Target, an Imm51 family immunity protein from an uncultured Oscillibacter species: MADYVSVVTHNNEVDISLVASDPKVLALGGKLGALCPEAYMNGYNWDALLRCYLEKNPPDILEGLDPDPEADTYTAHWPLTPESEARAKRFEEIIRSLVEHEEELCRIVREEGGEIEWD

Starting binder, a nanobody: QVQLQESGGGLVQAGGSLRLSCAASGSSFPIFQMGWYRQAPGKQREFVAISLRKRTKYAGSVKGRFTISRDNAKNTVYLQMNSLEPEDTAVYYCNVGDYEGFYWGQGTQVTVSA

Predicted starting complex, target first:
């Protein structure tokens, strides 16, 4: 991967991934873990946190999304359509903004971390 | 720095069993995940099983045949592989995560002959 977040089209699917082991993403994960010990920010934790965020910020991205998180990488995909390609691009932009401007995720974890199903 | 010691691989006939072990040392933090992935020749690395803080997950292709377990006192994860098939032939990689990062073993070869 050339970046910590990426979108790839393959076999009639559009895939998005977030590399939790990337140094920038891992540094944010450490800050979130300091706010909530259950937030180890592996791929499964990223799935839970991103879903929590998207549910509060109009969630057309979640429509048709099939998460497939892994140990050190969040992955998810949709069936390939023009609509899902647009959703994937928006989701990539959202993830990048959340990682680059960490205040929103820190707020969510501080305020709601005890209610999130992290695993 | 976390070090992983994998063992238990080898050659076995179809229908047989093997038990893989992976011991983690050198972590300054509790280990929150331990798991196994595998890579067959010419294929992408694929998920096998993982022990998380609150639950255990298995790939569909191994469910019912493989069992993951942990000994937290020894920071060791095991994979009991029963009813092995030639399709299980792969290099098996241990994965471990703590608060500082994610770590991968060097891999151990499992070969299942017909």
């Amino acid at each position: 991967m050339a970046d910590y977040v990426s979108v790839v089209t393959h076999n009639n699917e559009v895939d998005i991934s977030l590399v939790a082991s990337d140094p920038k993403v891992l540094a944010l994960g450490g800050k979130l873990g300091a706010l909530c010990p259950e937030a180890y920010m592996n791929g499964y934790n990223w799935d839970a946190l991103l879903r929590c965020y998207l549910e509060k910020n109009p969630p057309d991205i979640l429509e048709g999304l099939d998460p497939d998180p892994e140990a050190d990488t969040y992955t998810a995909h949709w069936p390939l359509t023009p609509e899902s390609e647009a959703r994937a691009k928006r989701f990539e932009e959202i993830i990048r903004s959340l990682v680059e401007h960490e205040e929103e995720l820190c707020r969510i974890v501080r305020e709601e971390g005890g209610e999130i199903e992290w695993d | 720095q976390v070090q992983l010691q994998e063992s238990g691989g080898g050659l076995v006939q179809a229908g047989g069993s093997l038990r893989l072990s992976c011991a983690a040392s050198g972590s300054s933090f509790p280990i929150f995940q331990m798991g196994w992935y595998r890579q067959a020749p010419g294929k992408q690395r694929e998920f096998v099983a993982i022990s998380l803080r609150k639950r255990t997950k298995y790939a569909g292709s191994v469910k019912g045949r493989f069992t993951i377990s942990r000994d937290n006192a020894k920071n060791t994860v095991y994979l009991q592989m029963n009813s092995l098939e030639p399709e299980d032939t792969a290099v098996y990689y241990c994965n471990v995560g703590d608060y500082e990062g994610f770590y991968w073993g060097q891999g151990t070869q499992v070969t299942v002959s017909a």

The site on the target is mostly loops (A20, S21, P37, E38, Y40 to N42, E70 to D72, and D119), with L26 and Y44 contributed by helices. The binder meets it with all three CDR loops and two framework residues. Numbering runs sequentially along each chain and follows no antibody scheme.

Every structure, and every gain or loss described here, is a computational estimate rather than a measurement. Each variant is built on the parent, the best design so far, and compared with it.

## Variant 1: L52F

Problem: What is the impact of L52F, in CDR2, on binding strength?

Solution: Predicted binding strength falls sharply. In the parent, L52 rests against the target's Y44 and D119, but the variant has no reliable bound structure. A rigid phenyl ring may be too bulky for that space. We keep leucine.

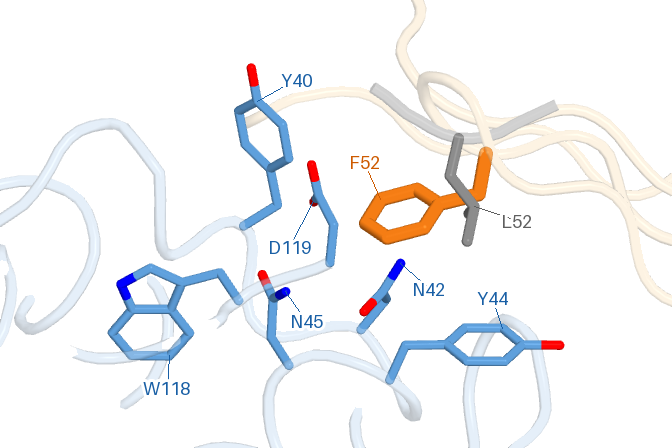
L52F near the target's Y40, N42, Y44 and D119, with the old side chain gray, the new one orange and target residues blue. Here and below, any dashes link polar atoms that lie close in one sampled model; the text counts only contacts that most of the models share.

## Variant 2: F32W and K57Y

Problem: Suppose we introduce F32W in CDR1 and K57Y in CDR2. What happens to binding?

Solution: Binding is predicted to drop steeply. The parent's F32 lies against the target's Y40, and its K57 against Y44. With larger rings at both positions, no convincing complex emerges. Either could be responsible, and neither is kept.

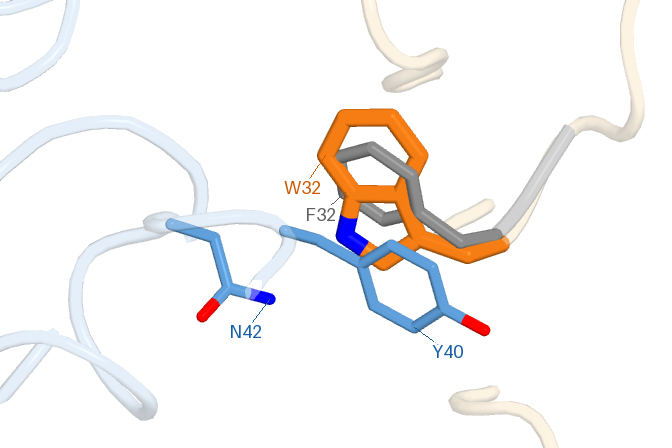
F32W, overlaid on the parent's pose, beside the target's Y40 and N42.

## Variant 3: F32L and K57R

Problem: Is this binder improved by F32L together with K57R?

Solution: It appears so; predicted binding improves. L32 still packs against the target's Y40. R57 retains the contact with Y44 and adds a hydrogen bond to the backbone of D119, a job suited to arginine's long reach and multiple donors.

Nearby, the binder's Q33 gains packing and a hydrogen bond with Y40 while giving up its packing against A71, which the binder's N95 now touches. The binder's R55 loses its hydrogen bond to the D119 backbone. We cannot divide the credit between the substitutions, and both pass into the new parent.

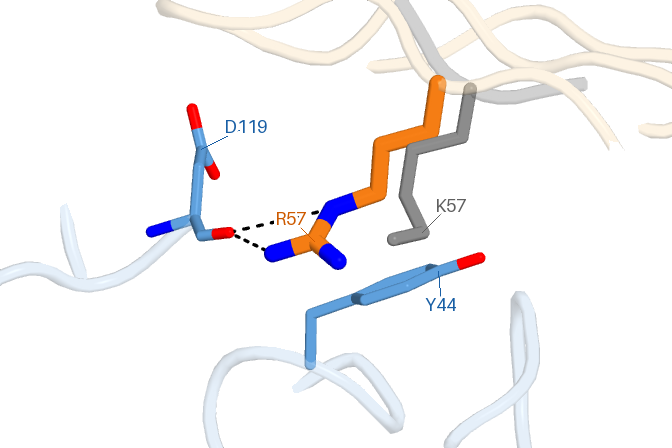
K57R beside the target's Y44 and D119.

## Variant 4: L52N

Problem: How does L52N affect binding strength?

Solution: Predicted strength decreases greatly. Asparagine is close to leucine in size, yet the packing against the target's Y44 and D119 gives way to an uncertain binding mode. Together with L52F, this suggests that the position needs both nonpolar character and a suitable shape. Leucine stays.

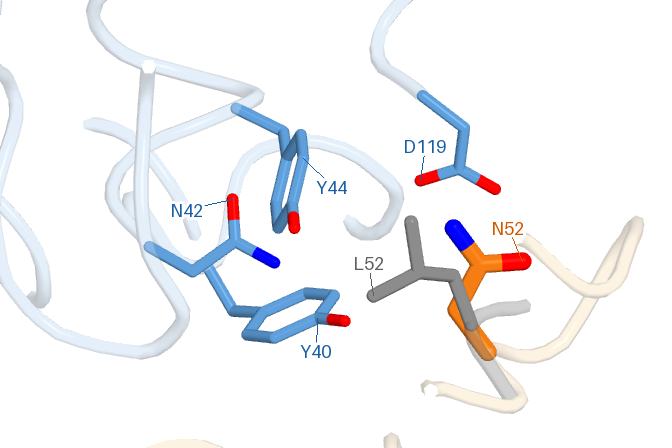
L52N, overlaid on the parent's pose, with the target's Y40, N42, Y44 and D119.

## Variant 5: R57G and F102M

Problem: If we introduce R57G and, in CDR3, F102M, what happens to binding?

Solution: Expected binding declines severely. Glycine removes the side chain that reaches the target's Y44 and D119. Methionine replaces a ring that touches the target's A20, S21, L26, Y40, N42 and D72. No dependable complex is modelled, and either loss could explain that. The parent stands.

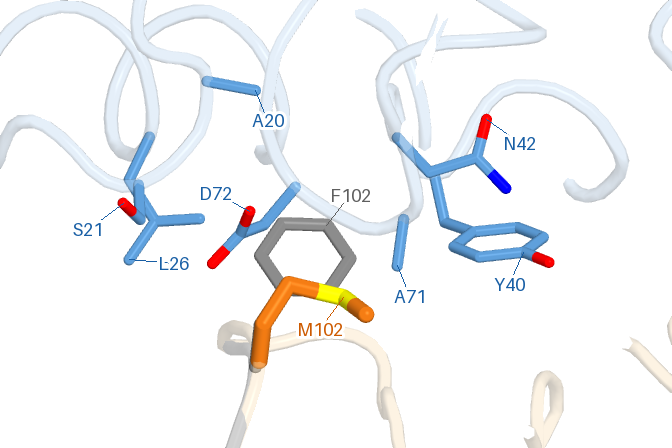
F102M, overlaid on the parent's pose, among the target's A20, S21, L26, Y40, N42 and D72.

## Variant 6: Y99G

Problem: Does Y99G, in CDR3, improve this binder?

Solution: It appears not; predicted binding worsens. Y99 packs against the target's P37 and Y40 and hydrogen-bonds to the P37 backbone, whereas glycine makes no lasting contact. The binder's Q33 also loses its hydrogen bond to Y40, and F102 its packing there. Tyrosine may therefore support its neighbors as well, and we retain it.

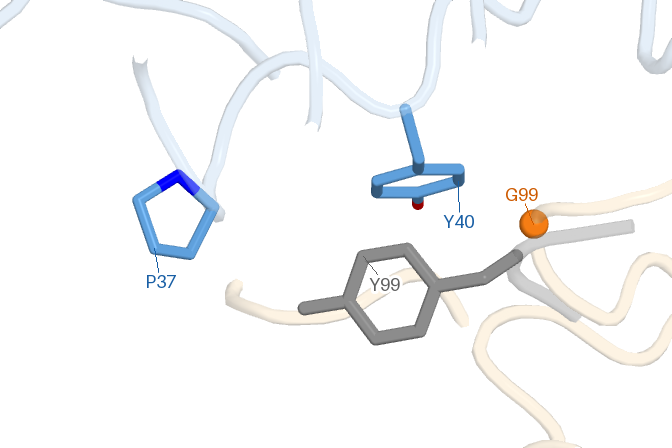
Y99G beside the target's P37 and Y40.

## Variant 7: G101S

Problem: What impact does G101S, in CDR3, have on binding strength?

Solution: Computed binding strength decreases. Glycine and serine both only graze the target's L26, so direct contact explains little. However, the binder's Q33 again loses its hydrogen bond to the target's Y40, and F102 its packing against that ring. Perhaps glycine permits a loop shape that a side chain disturbs. G101 remains.

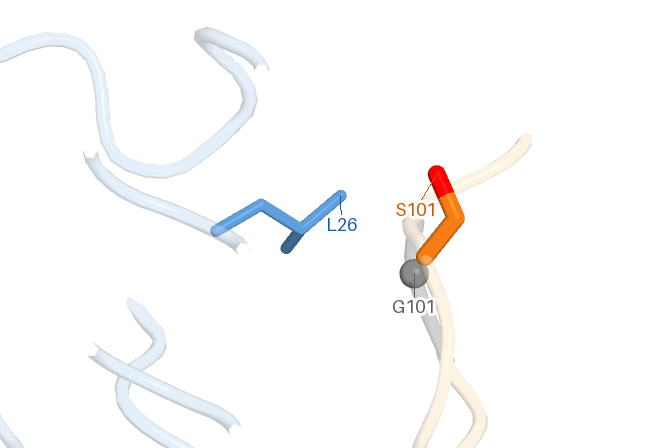
G101S near the target's L26.

## Variant 8: I50F and F102D

Problem: We now introduce I50F, in CDR2, along with F102D. What happens to binding?

Solution: Predicted binding falls a long way, leaving no trustworthy structure. I50 normally fits against the target's Y44 and A71, where a ring could be crowded. Aspartate at 102 removes broad packing and would put a negative charge near the target's D72. These possibilities cannot be separated, and we discard both substitutions.

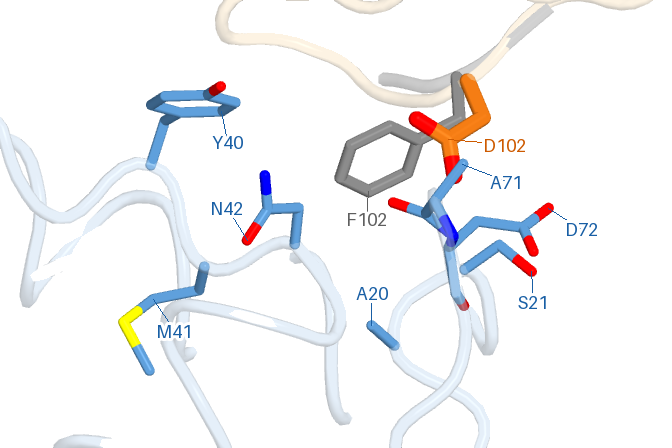
F102D, overlaid on the parent's pose, near the target's A20, S21, Y40, N42 and D72.

## Variant 9: R57W

Problem: Is the binder improved by R57W?

Solution: It appears not; predicted binding is much worse. Tryptophan might seem a natural partner for the target's Y44, but no credible complex results. It probably cannot reproduce the way flexible, positively charged arginine lies along Y44 while bonding to the D119 backbone. Arginine stays.

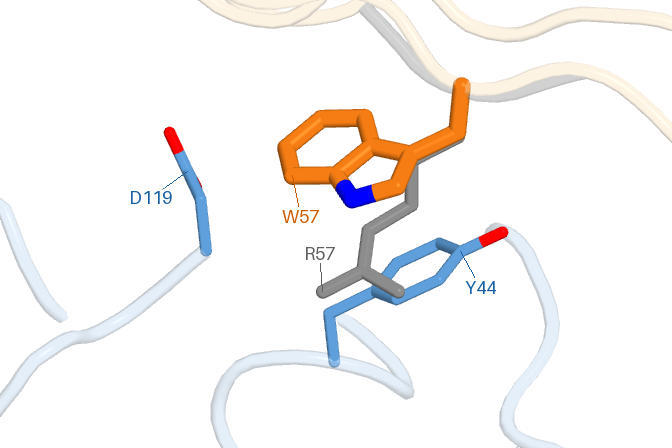
R57W, overlaid on the parent's pose, beside the target's Y44 and D119.

## Variant 10: R53F and R55K

Problem: What do R53F and R55K, both in CDR2, do to binding strength?

Solution: The predicted strength drops sharply. R53 packs against the target's E38 and Y40, and its backbone hydrogen-bonds to D119, which R55 also touches. The variant's placement is too uncertain to show new contacts, so we cannot blame the new ring or the shorter basic side chain individually. Neither carries forward.

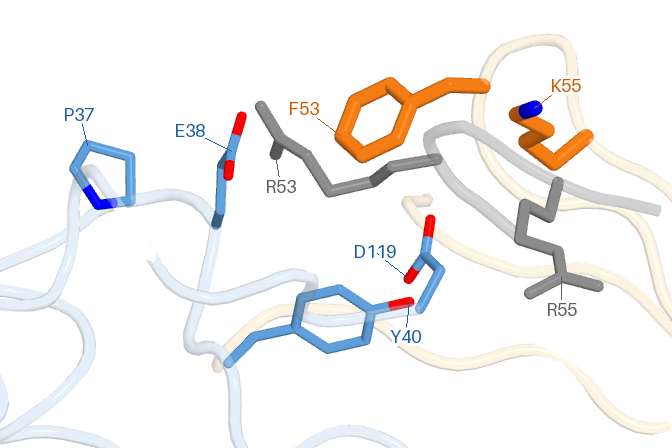
R53F and R55K, overlaid on the parent's pose, with the target's P37, E38, Y40 and D119.

## Variant 11: G101R

Problem: Suppose we introduce G101R. What happens to binding?

Solution: Modelled binding decreases greatly. Glycine only brushes the target's L26, yet arginine here leaves the complex poorly defined. Since serine is also unfavorable, and the larger residue more so, limited room or a need for glycine's flexibility is plausible. We keep glycine.

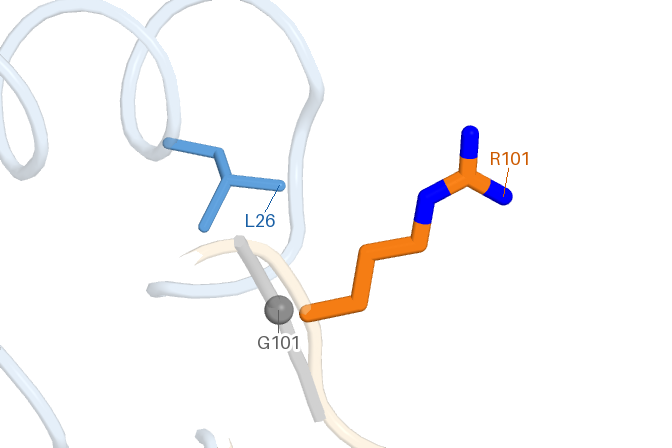
G101R near the target's L26.

## Variant 12: L52I and R57L

Problem: Do L52I and R57L make a better binder?

Solution: It appears not; binding is expected to be far weaker, with no reliable arrangement of the chains. Both parent residues contact the target's Y44 and D119. Isoleucine branches closer to the backbone than leucine, while leucine at 57 cannot donate a side-chain hydrogen bond. Either could matter, and the parent is unchanged.

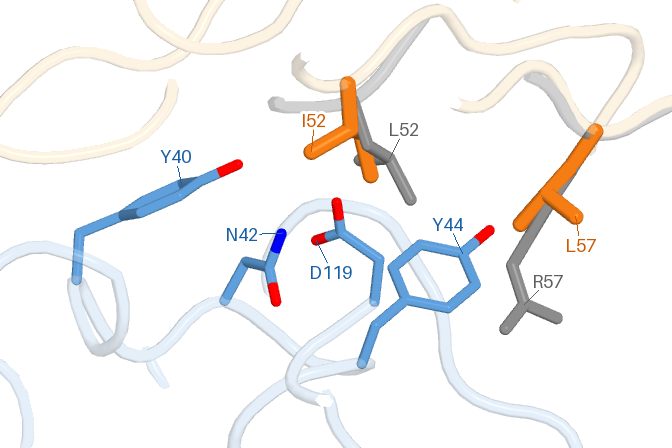
L52I and R57L, overlaid on the parent's pose, near the target's Y40, N42, Y44 and D119.

## Variant 13: L32Y

Problem: What is the effect of L32Y on binding strength?

Solution: Predicted strength goes down. Tyrosine packs against the target's Y40, just as leucine does, but three other binder contacts disappear: N95 with A71, Y99 packing with P37, and F102 with Y40. A ring at 32 may displace CDR3 from its best fit. Leucine is retained.

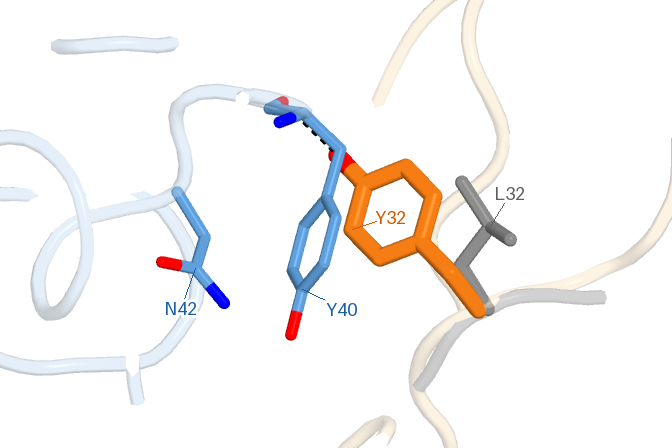
L32Y beside the target's Y40 and N42.

## Variant 14: L32M and R57E

Problem: If we introduce L32M and R57E, what happens to binding?

Solution: Computed binding falls steeply. M32 preserves the packing against the target's Y40, but E57 hardly reaches Y44 and lacks the hydrogen bond to D119. The binder's Q33 gains packing against N42 but loses its hydrogen bond to Y40, and F102 loses contact with Y40. Repulsion between glutamate and the acidic D119 is plausible, although methionine may contribute. Neither is kept.

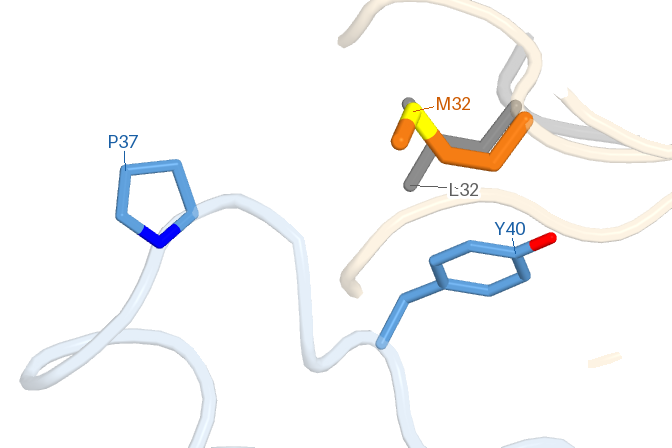
L32M near the target's P37 and Y40.

## Variant 15: L52V and K54N

Problem: Is this binder improved by L52V and K54N, both in CDR2?

Solution: It appears not; predicted binding worsens greatly, and no convincing complex is found. Valine shortens the side chain facing the target's Y44 and D119. Asparagine cannot form K54's salt bridge with the target's E38. Lost packing, lost charge or both may be responsible. The parent stands.

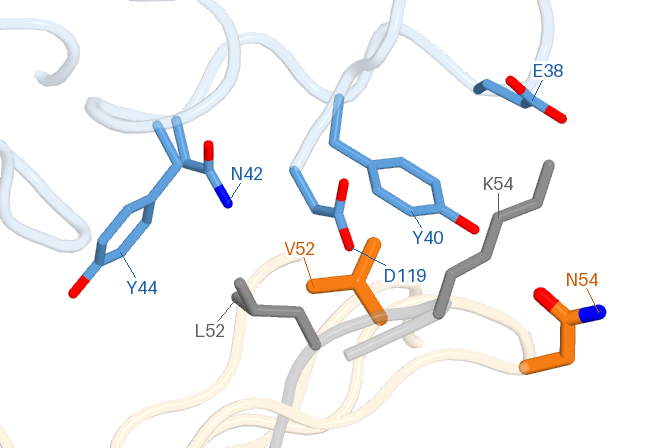
L52V and K54N, overlaid on the parent's pose, with the target's E38, Y44 and D119.

## Variant 16: R53P

Problem: What is the impact of R53P on binding strength?

Solution: Predicted binding strength increases. Proline keeps the packing against the target's Y40, though it loses arginine's contact with E38 and the backbone hydrogen bond to D119. The binder's K54 now packs against E38 in addition to forming its salt bridge. Proline restricts the backbone, so it may hold CDR2 in a favorable shape that outweighs those losses. This variant becomes the parent.

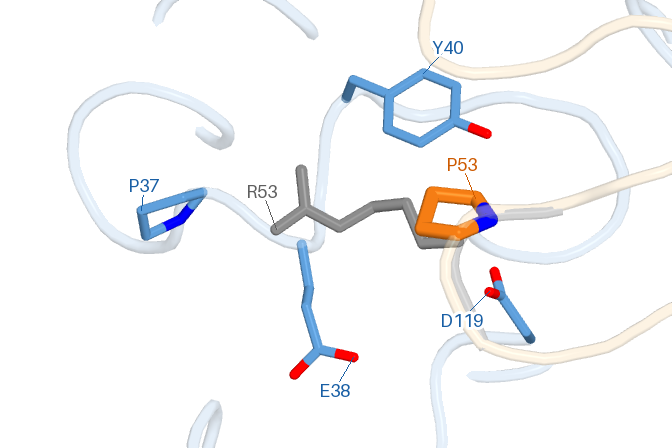
R53P with the target's P37, E38, Y40 and D119.

## What this target wants

The best design carries F32L, R53P and K57R. It has a confidently modelled interface and is predicted to bind far better than the starting nanobody.

Final sequence: QVQLQESGGGLVQAGGSLRLSCAASGSSFPILQMGWYRQAPGKQREFVAISLPKRTRYAGSVKGRFTISRDNAKNTVYLQMNSLEPEDTAVYYCNVGDYEGFYWGQGTQVTVSA

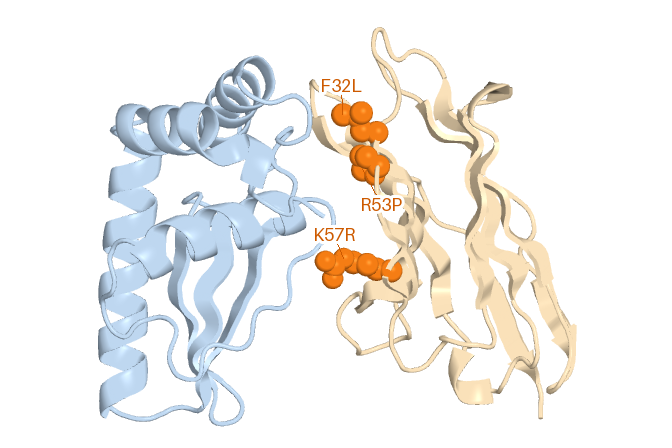
The whole final complex, with the target pale blue, the binder pale orange and the side chains that differ from the start as orange spheres.

The predictions favor close packing around the target's two tyrosines. Y40 is surrounded by the binder's L32, Q33, P53, Y99 and F102. Compact side chains are preferred at 32 and 53, with a hydrogen-bonding glutamine at 33 and aromatic rings at 99 and 102. The target's Y44 is met by the binder's aliphatic I50 and L52, along with R57.

Toward the target's acidic residues, the favored design offers positive side chains: K54 pairs with E38, R55 rests against D119, and R57 bonds to the D119 backbone. The binder's framework Y37 and W104 hydrogen-bond to the target's A71 backbone and D72, respectively. These two and Q33 are never varied, and positions 50, 54, 55 and 102 change only in pairs, so their individual preferences are less certain.

The predictions argue against a ring or a polar amide at 52, tryptophan at 57, tyrosine at 32, removing the ring at 99, and adding a side chain at 101. With less certainty, they also discourage acidic residues facing the target's D72 or D119.